The target here is a DUF1330 domain-containing protein from Actinomycetota, and the binder is a nanobody. Residues in both chains are numbered sequentially along the sequences shown, so the nanobody numbers won't match the usual antibody schemes.

Target: MAAYLVGIQTIVDSDALNRYIKAALPSMSEFGAKPLAVDLHAEVLEGTQKPPGSRVVIVEFESKEKLLAWYNSDGYQIAMRERVGALDGFALIADGLPT

Starting nanobody: EVQLQASGGGLVQAGGSLRLSCAASGRGLIFFNMAWFRQAPGKEREFVTAIDLYRGSTSYTDSVKGRFTISRDNAKNTVYLEMNSLKPEDTAVYYCATISVFLELDGAKVADVDYWGQGTQVTVSS

A model of the two together, with the target as the first chain:
Amino acid sequence: MAAYLVGIQTIVDSDALNRYIKAALPSMSEFGAKPLAVDLHAEVLEGTQKPPGSRVVIVEFESKEKLLAWYNSDGYQIAMRERVGALDGFALIADGLPT
Amino acid sequence: EVQLQASGGGLVQAGGSLRLSCAASGRGLIFFNMAWFRQAPGKEREFVTAIDLYRGSTSYTDSVKGRFTISRDNAKNTVYLEMNSLKPEDTAVYYCATISVFLELDGAKVADVDYWGQGTQVTVSS
Repeated sequence: MAAYLVGIQTIVDSDALNRYIKAALPSMSEFGAKPLAVDLHAEVLEGTQKPPGSRVVIVEFESKEKLLAWYNSDGYQIAMRERVGALDGFALIADGLPT
Repeated sequence: EVQLQASGGGLVQAGGSLRLSCAASGRGLIFFNMAWFRQAPGKEREFVTAIDLYRGSTSYTDSVKGRFTISRDNAKNTVYLEMNSLKPEDTAVYYCATISVFLELDGAKVADVDYWGQGTQVTVSS
């Protein structure tokens, strides 16, 4: 059952974001991450509450176990140090439907 | 590891046309969009154009708008740069490059590039 990393964010420091992404890509590739969406200007379709940003990222992993293994991997955790101050907002995990 | 093979450069008279191509191979291509940069003699390498390989949207630096067209053939993992109405100011080494899908393409900087191809010389004589 697939799992999805969903980020809803604002870019605070684009140079830090660049360094973070470059450092994170090898671990994402190793754990089978598949980018499904990156939208810097995501639109609010309905609702009055403002999301924490308009940068929306959706990444698919083959399972929640793989996603968490990636997140906790040494390779990703080293890259996370570059992420400090790059983005504001949150990232969450969503379970996919059974297929 | 992505490898980029650029080709198609050459010598052309002002007003002429050239077509560059860049073939990508290797692992992890799904993480990247593609761009062209150029470096004129004595100048810094600068952004020329980029294409989102998945949406098809394109971005161009102002000095080439209307004259250059970037396109893709995803079956061949190849992008093309059609350069028309060439000017002596377009003389440069042209580099194809990858930009992560997680980063903005418009006005991308050298620091944003993950992999560079070998340069191909374009010379426009007056």

The starting design sits on a largely greasy patch of the target. One side is a helical surface with N18, I21, K22, L25, M28 and S29; the other is made of strands and loops with A33, K34, P35, V38, L40, V57 and V59. From CDR1, the binder's I30 lies on K34 and P35, F31 reaches L25, M28, S29, A33 and P35, and F32 touches L25. From CDR2, the binder's R55 hydrogen-bonds to the backbone of the target's V38. CDR3 does much of the rest: F102 spans both sides of the patch, V101 rests on P35, L103 lies along the helix, and D112 hydrogen-bonds to N18.

Everything below, the structures as well as the effects on binding, is computed; it may be plausible, but nobody has measured it.

The first design is F31V in CDR1, and the substitution is expected to lower affinity for the target by a large margin. F31 covers L25, M28, S29, A33 and P35, while V31 keeps only P35. I30 also comes away from K34 and P35, and V101 from P35. A new salt bridge between the binder's K109 and the target's D15 doesn't make up for that in the prediction. My inference is that valine is too small to cover this ground. The starting design remains the incumbent.

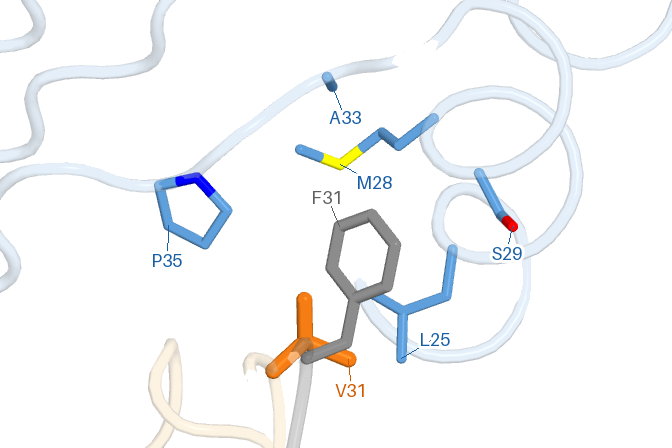
Close-up of F31V, with the target's L25, M28, S29, A33 and P35 in blue, the old side chain in gray and the new one in orange. Each close-up shows one of several predicted models, with close polar atoms joined by dashes; the description keeps to bonds found in a majority of the models.

Next is D114Y, near the end of CDR3. In comparison to the incumbent, the binder carrying it shows essentially no predicted change in affinity for the target. D114 makes only slight contact with the target's K22 and L25. Y114 lies against both and adds a hydrogen bond to the backbone of K22. The contacts look richer, yet the prediction doesn't reward them, and they don't say why. The incumbent stays.

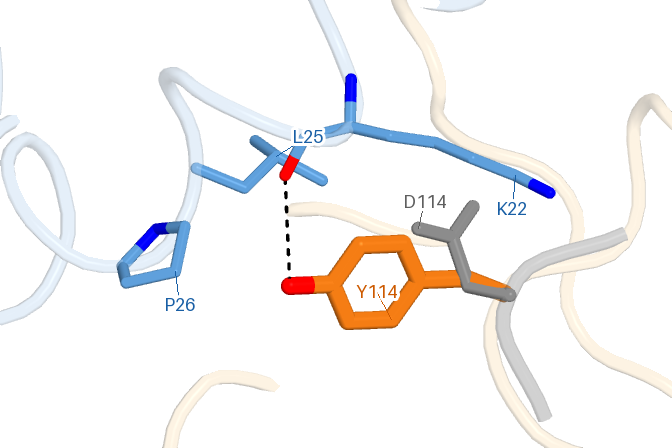
Close-up of D114Y, with the target's K22, L25 and P26.

Looked at F31T/R55H today, one substitution in CDR1 and one in CDR2. Predicted call: strongly reduces binding. T31 has little more than a graze of P35 where F31 had a broad greasy contact. H55 trades the binder's hydrogen bond to the backbone of V38 for packing against D39. E104 picks up I11 and S14, but F32 loses L25. Threonine is small and partly polar, which probably suits this greasy spot poorly, though the pair can't tell us how much of the loss belongs to R55H. The incumbent is unchanged.

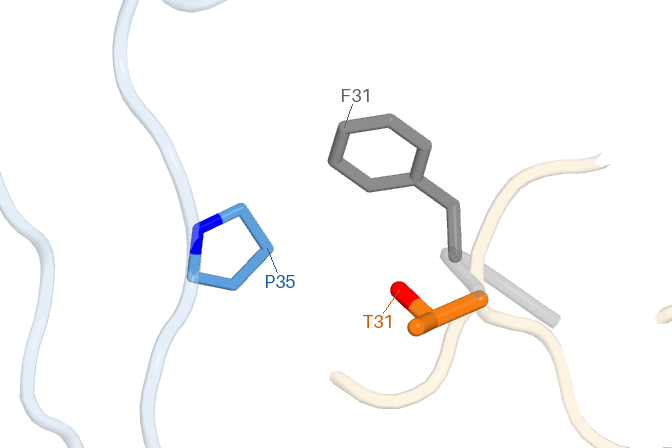
Close-up of F31T, with the old binder laid onto the new pose and the target's P35 drawn.

F31N/S100T pairs a CDR1 substitution with one in CDR3, and the double is expected to lower affinity for the target substantially. F31 starts with its wide greasy contact, and S100 sits lightly against I21 and L25. With both changed, the model can't place either new residue reliably, so there are no new contacts to interpret. Polar asparagine in place of phenylalanine is a likely contributor, but the two aren't separated. The starting design carries on.

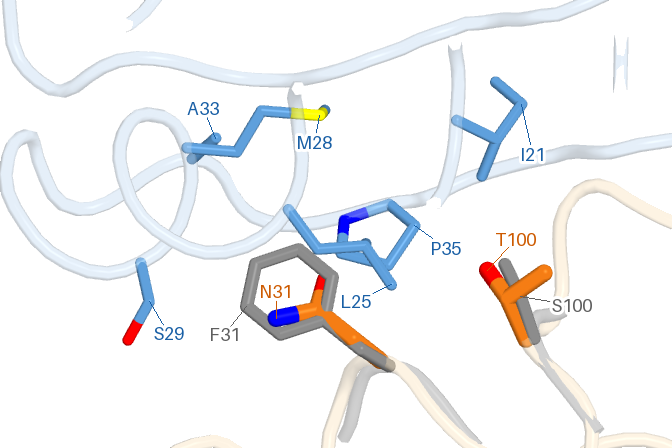
Close-up of F31N and S100T, with the target's I21, L25, M28, S29, A33 and P35.

The next design, V101Y/L103V, changes two CDR3 neighbors of F102. In comparison to the incumbent, it shows a large predicted loss of affinity for the target. V101 rests on P35, whereas Y101 moves to V38. V103 keeps N18 and I21 but no longer reaches L17. The disturbance spreads: F102 loses P35, F31 loses A33 and I30 loses K34. Perhaps the bulk of tyrosine pushes its surroundings aside, but the shorter side chain at 103 may share the blame. No change to the incumbent.

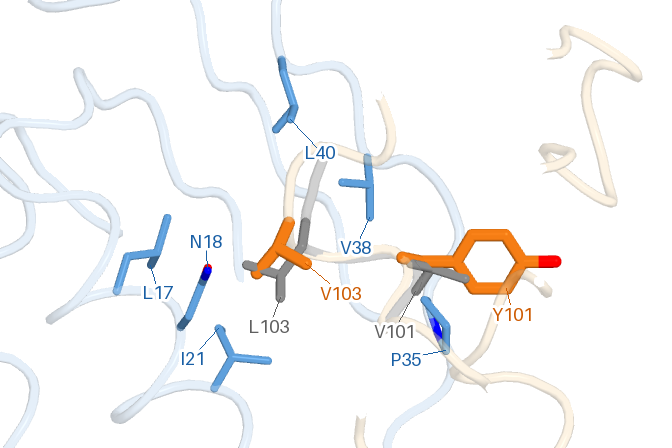
Close-up of L103V and V101Y, with the target's L17, N18, I21, P35, V38 and L40.

Looked at F32Y/F102Y, which puts a hydroxyl on two aromatic rings. Predicted call: reduces binding. Y32 still touches L25, just as F32 does. Y102 keeps most of the F102 contacts, including the backbone hydrogen bond to the target's R55, but loses P35. A plausible reading is that an added polar group is unwelcome in so greasy a setting, though the pair doesn't show which ring matters more. The incumbent holds.

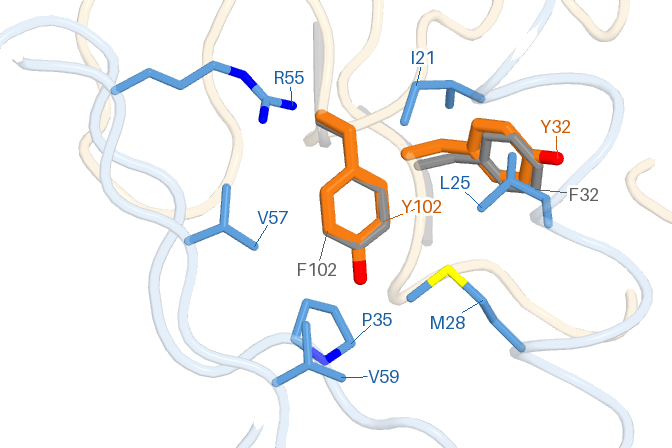
Close-up of F102Y and F32Y, with the target's I21, L25, M28, P35, R55, V57 and V59.

F31L/L103M swaps one greasy side chain for another in CDR1 and again in CDR3, and it is expected to raise affinity for the target. L31 keeps L25, M28, S29 and P35, giving up only A33, and M103 covers the same L17, N18 and I21 as L103. Around them, the backbone of G28 hydrogen-bonds to S29, S100 settles on L25 and D114 forms a salt bridge with K22, while D112 loses its hydrogen bond to N18. Leucine may simply be large enough to cover the patch while staying greasy, but the credit is shared between the two. This design becomes the incumbent.

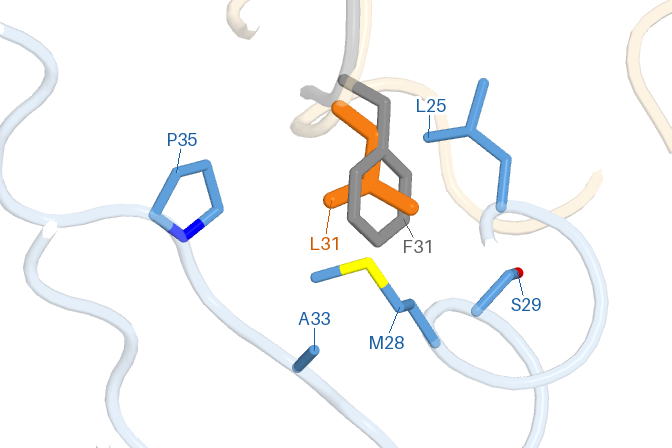
Close-up of F31L, with the target's L25, M28, S29, A33 and P35.

Built on that, I30T/S100E changes CDR1 and CDR3 together. In comparison to the incumbent, it shows a large predicted loss of affinity for the target. I30 had been lying on K34 and P35, and S100 on L25; neither replacement can be placed with confidence. Both substitutions put more polar character against greasy neighbors, which probably hurts, but the double doesn't assign the damage. The F31L/L103M design stays the incumbent.

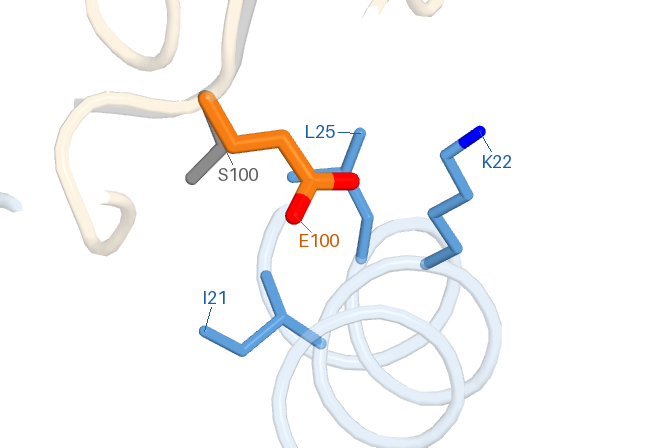
Close-up of S100E, with the target's I21, K22 and L25.

Looked at D114T, back at the end of CDR3. Predicted call: enhances binding. This one is instructive because D114 now holds a salt bridge with K22, and T114 gives it up for light contact with K22 and L25. Meanwhile M103 moves from L17 to K22, and D112 regains its hydrogen bond to N18. Backbone hydrogen bonds from G28 to S29 and from A111 to N18 disappear. The regained D112 bond may help offset the lost charge pair, but the contacts only partly explain the gain. D114T joins F31L/L103M in the new incumbent.

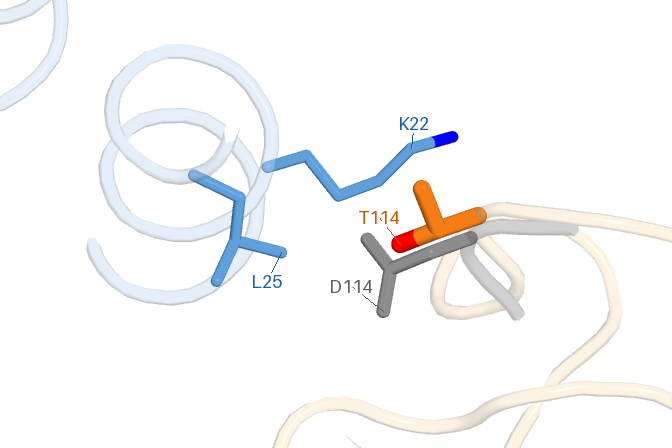
Close-up of D114T, with the target's K22 and L25.

I30N/A108L is expected to lower affinity for the target. I30 packs against K34 and P35, whereas N30 has only faint contact with A33, K34 and P35. Residue 108 has no steady contact with the target as either alanine or leucine, so the visible change is at 30. Swapping a greasy side chain for a polar one there is a reasonable suspect, though an indirect effect of A108L can't be excluded. The incumbent stays put.

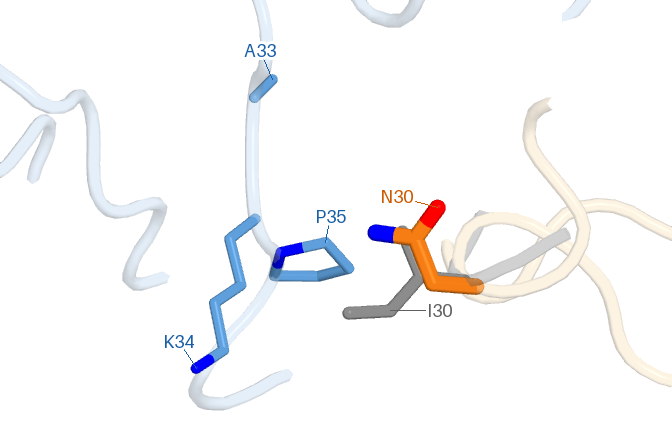
Close-up of I30N, with the target's A33, K34 and P35.

S100Y is a single substitution in CDR3. In comparison to the incumbent, it shows a large predicted loss of affinity for the target. Y100 still lies on L25, so the local contact survives. Elsewhere I30 leaves K34 and P35, and L31 leaves L25. The binder's R55 gains a salt bridge with the target's D39, which doesn't rescue the prediction. Tyrosine is far bulkier than serine, and it may be displacing CDR1. The incumbent remains.

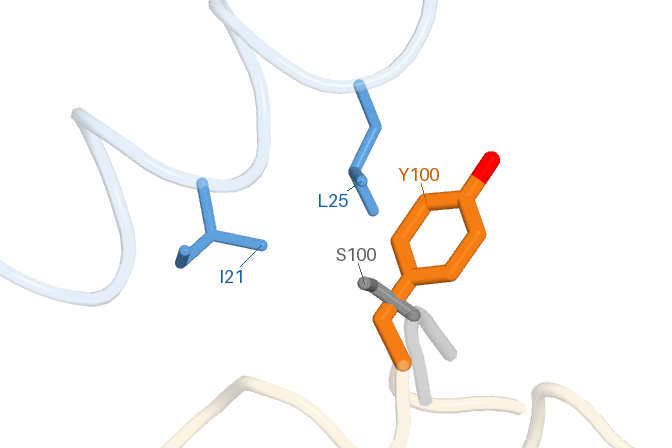
Close-up of S100Y, with the target's I21 and L25.

Looked at G28A, at the start of CDR1. Predicted call: strongly reduces binding. G28 only grazes the target's S29, while A28 packs against it properly. The one listed loss is M103 coming off K22. That is a small shift beside a large predicted drop, and the contacts don't account for it. The glycine is kept.

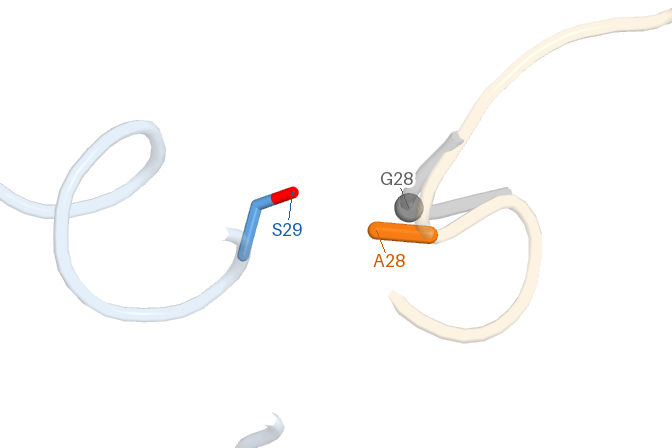
Close-up of G28A, with the target's S29.

L31F/D112G puts phenylalanine back in CDR1 and removes a side chain in CDR3, and it is expected to lower affinity for the target. F31 regains A33 on top of everything L31 touches. G112 has no side chain to hydrogen-bond with, so the link to N18 becomes a light touch. S100 also leaves L25, and M103 swaps K22 for L17. Losing that hydrogen bond is a likely cost, but this pair alone can't separate it from the effect of L31F. The incumbent is unchanged.

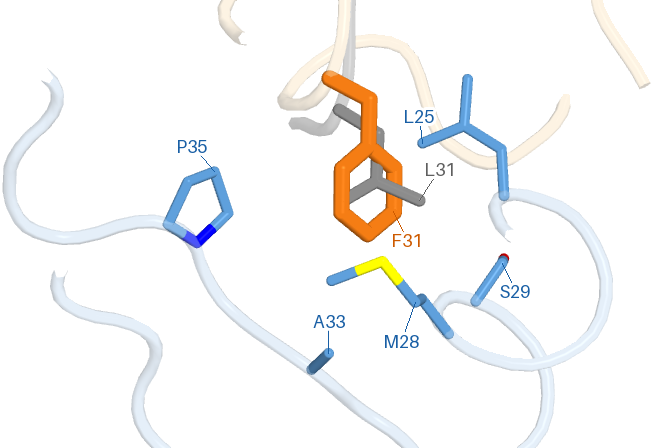
Close-up of L31F, with the target's L25, M28, S29, A33 and P35.

With S100N, position 100 comes up again, this time alone. In comparison to the incumbent, the binder shows a predicted loss of affinity for the target. N100 actually touches more than S100 does, adding I21 to L25, while M103 lets go of K22. Asparagine is larger and still polar, so the extra contact may come at a price against those two greasy residues. Serine stays in the incumbent.

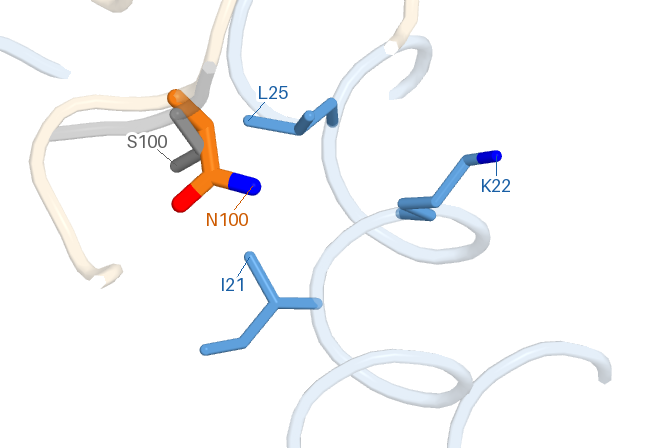
Close-up of S100N, with the target's I21, K22 and L25.

Looked at F102H, at the center of CDR3. Predicted call: strongly reduces binding, and the whole pose shifts. F102 spans I21, L25, M28, P35, V38 and V59; H102 keeps I21 and V38, adds V57 and still hydrogen-bonds to the target's R55. I30 loses K34 and P35, and L31 loses L25. Histidine is smaller and more polar than phenylalanine, which probably makes it a poor anchor in this greasy patch. F102 stays.

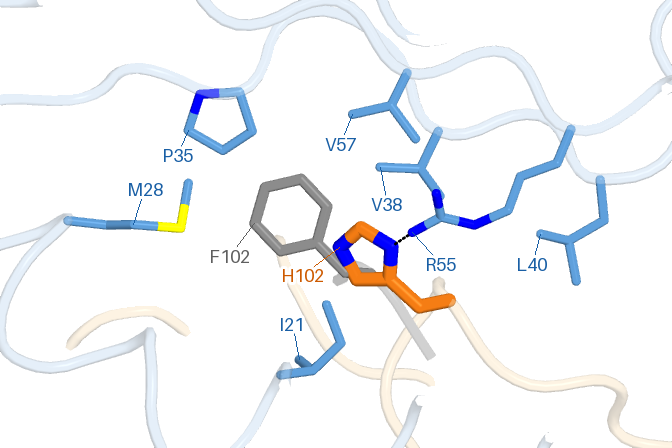
Close-up of F102H, with the target's I21, M28, P35, V38, L40, R55 and V57.

V101G, one position earlier, is expected to lower affinity for the target by a large margin. V101 lies on P35; G101 has no side chain to do that and only brushes V38. I30 also leaves P35, S100 leaves L25, and the binder's R55 loses its hydrogen bond to the backbone of V38. The missing greasy side chain is the simplest explanation. The incumbent keeps valine.

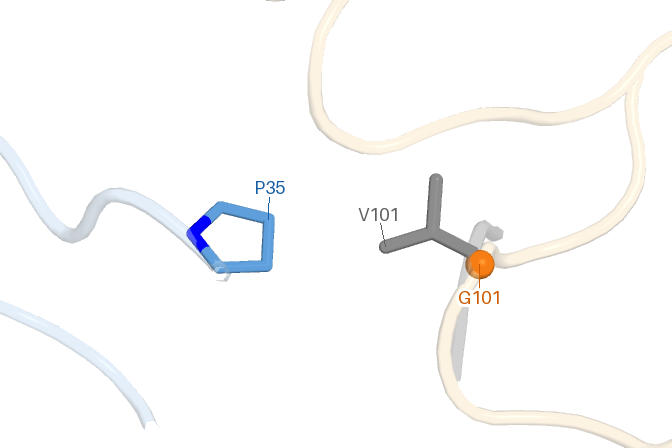
Close-up of V101G, with the target's P35.

S100D tries an acid at position 100 by itself. In comparison to the incumbent, it shows a large predicted loss of affinity for the target. D100 touches I21 as well as L25, yet F102 loses both P35 and its backbone hydrogen bond to the target's R55, and M103 loses I21. A negative charge set against greasy I21 and L25 is a likely problem. The incumbent carries on.

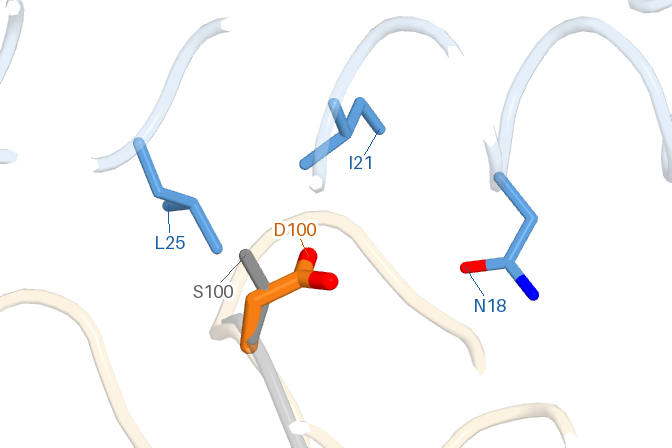
Close-up of S100D, with the target's N18, I21 and L25.

Looked at G28S/T114D, which alters CDR1 and returns the original aspartate to CDR3. Predicted call: reduces binding. S28 gains packing and a hydrogen bond with the target's S29. D114 has the same light contact with K22 and L25 as T114, with no salt bridge this time. M103 leaves K22, and D112 loses its hydrogen bond to N18. That last loss may matter, but the pair doesn't show which substitution is responsible. Neither is kept.

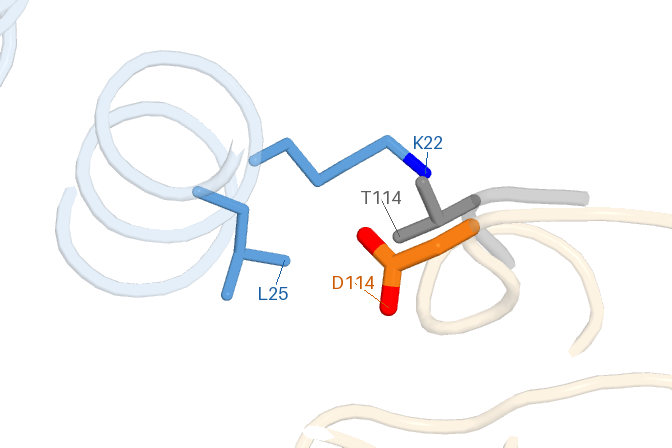
Close-up of T114D, with the target's K22 and L25.

Finally, L31F on its own is expected to lower affinity for the target. F31 again adds A33 to the contacts L31 makes, and again S100 comes off L25. M103 drops I21 and K22 for L17. So phenylalanine touches more at its own position while its neighbors fit less well, perhaps because the larger ring crowds them. In this background, the prediction favors leucine by itself, with no second substitution to confuse matters.

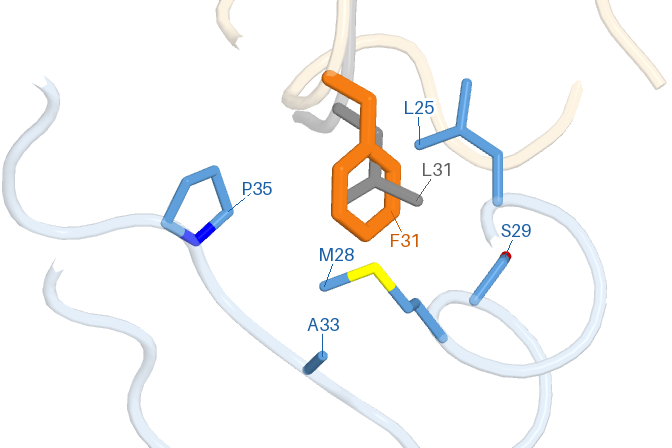
Close-up of L31F, with the target's L25, M28, S29, A33 and P35.

The best design overall is therefore the starting nanobody with F31L/L103M/D114T, predicted to bind far better than the start.

Final nanobody: EVQLQASGGGLVQAGGSLRLSCAASGRGLILFNMAWFRQAPGKEREFVTAIDLYRGSTSYTDSVKGRFTISRDNAKNTVYLEMNSLKPEDTAVYYCATISVFMELDGAKVADVTYWGQGTQVTVSS

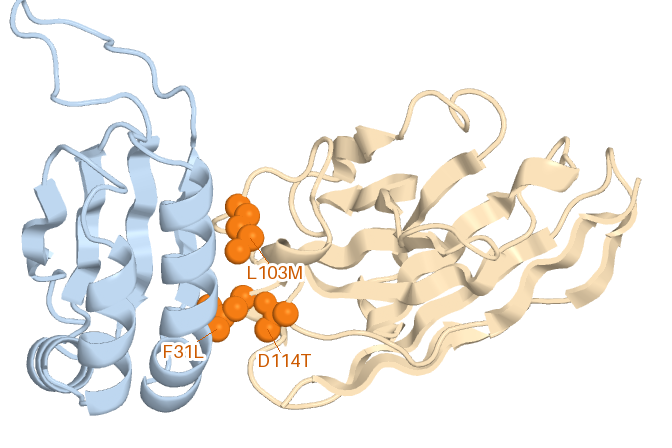
The whole final complex, with the target in pale blue, the binder in pale orange and the side chains that differ from the start as orange spheres.

As for what this target wants, the predictions favor a greasy binder surface whose pieces fit together without crowding. Position 31 wants a mid-sized greasy side chain: leucine is preferred to phenylalanine in the final background, while valine alone, and threonine or asparagine in pairs, do badly. Position 102 wants phenylalanine; histidine is costly, and tyrosine is doubtful because it came with F32Y. Position 101 wants valine, since glycine fails alone and tyrosine fails in a pair. Isoleucine at 30 looks worth keeping, though both polar replacements were tested alongside other changes.

Position 100 wants to stay small. Asparagine, aspartate and tyrosine all lose there on their own, even while touching L25, so more contact at one residue isn't automatically better. Keep G28 too, even though the contacts don't explain why alanine hurts. Methionine at 103 is part of the best design, but its own contribution was never isolated.

The polar contacts need a lighter hand. D112 with N18, and the binder's R55 with the backbone of V38, look worth preserving, though each side chain was only replaced as part of a pair. At 114, threonine beats aspartate despite losing a salt bridge to K22, so a charge pair there isn't something to chase. Above all, avoid placing polar or charged groups against the patch around L25 and P35, and avoid bulk that pushes CDR1 off it.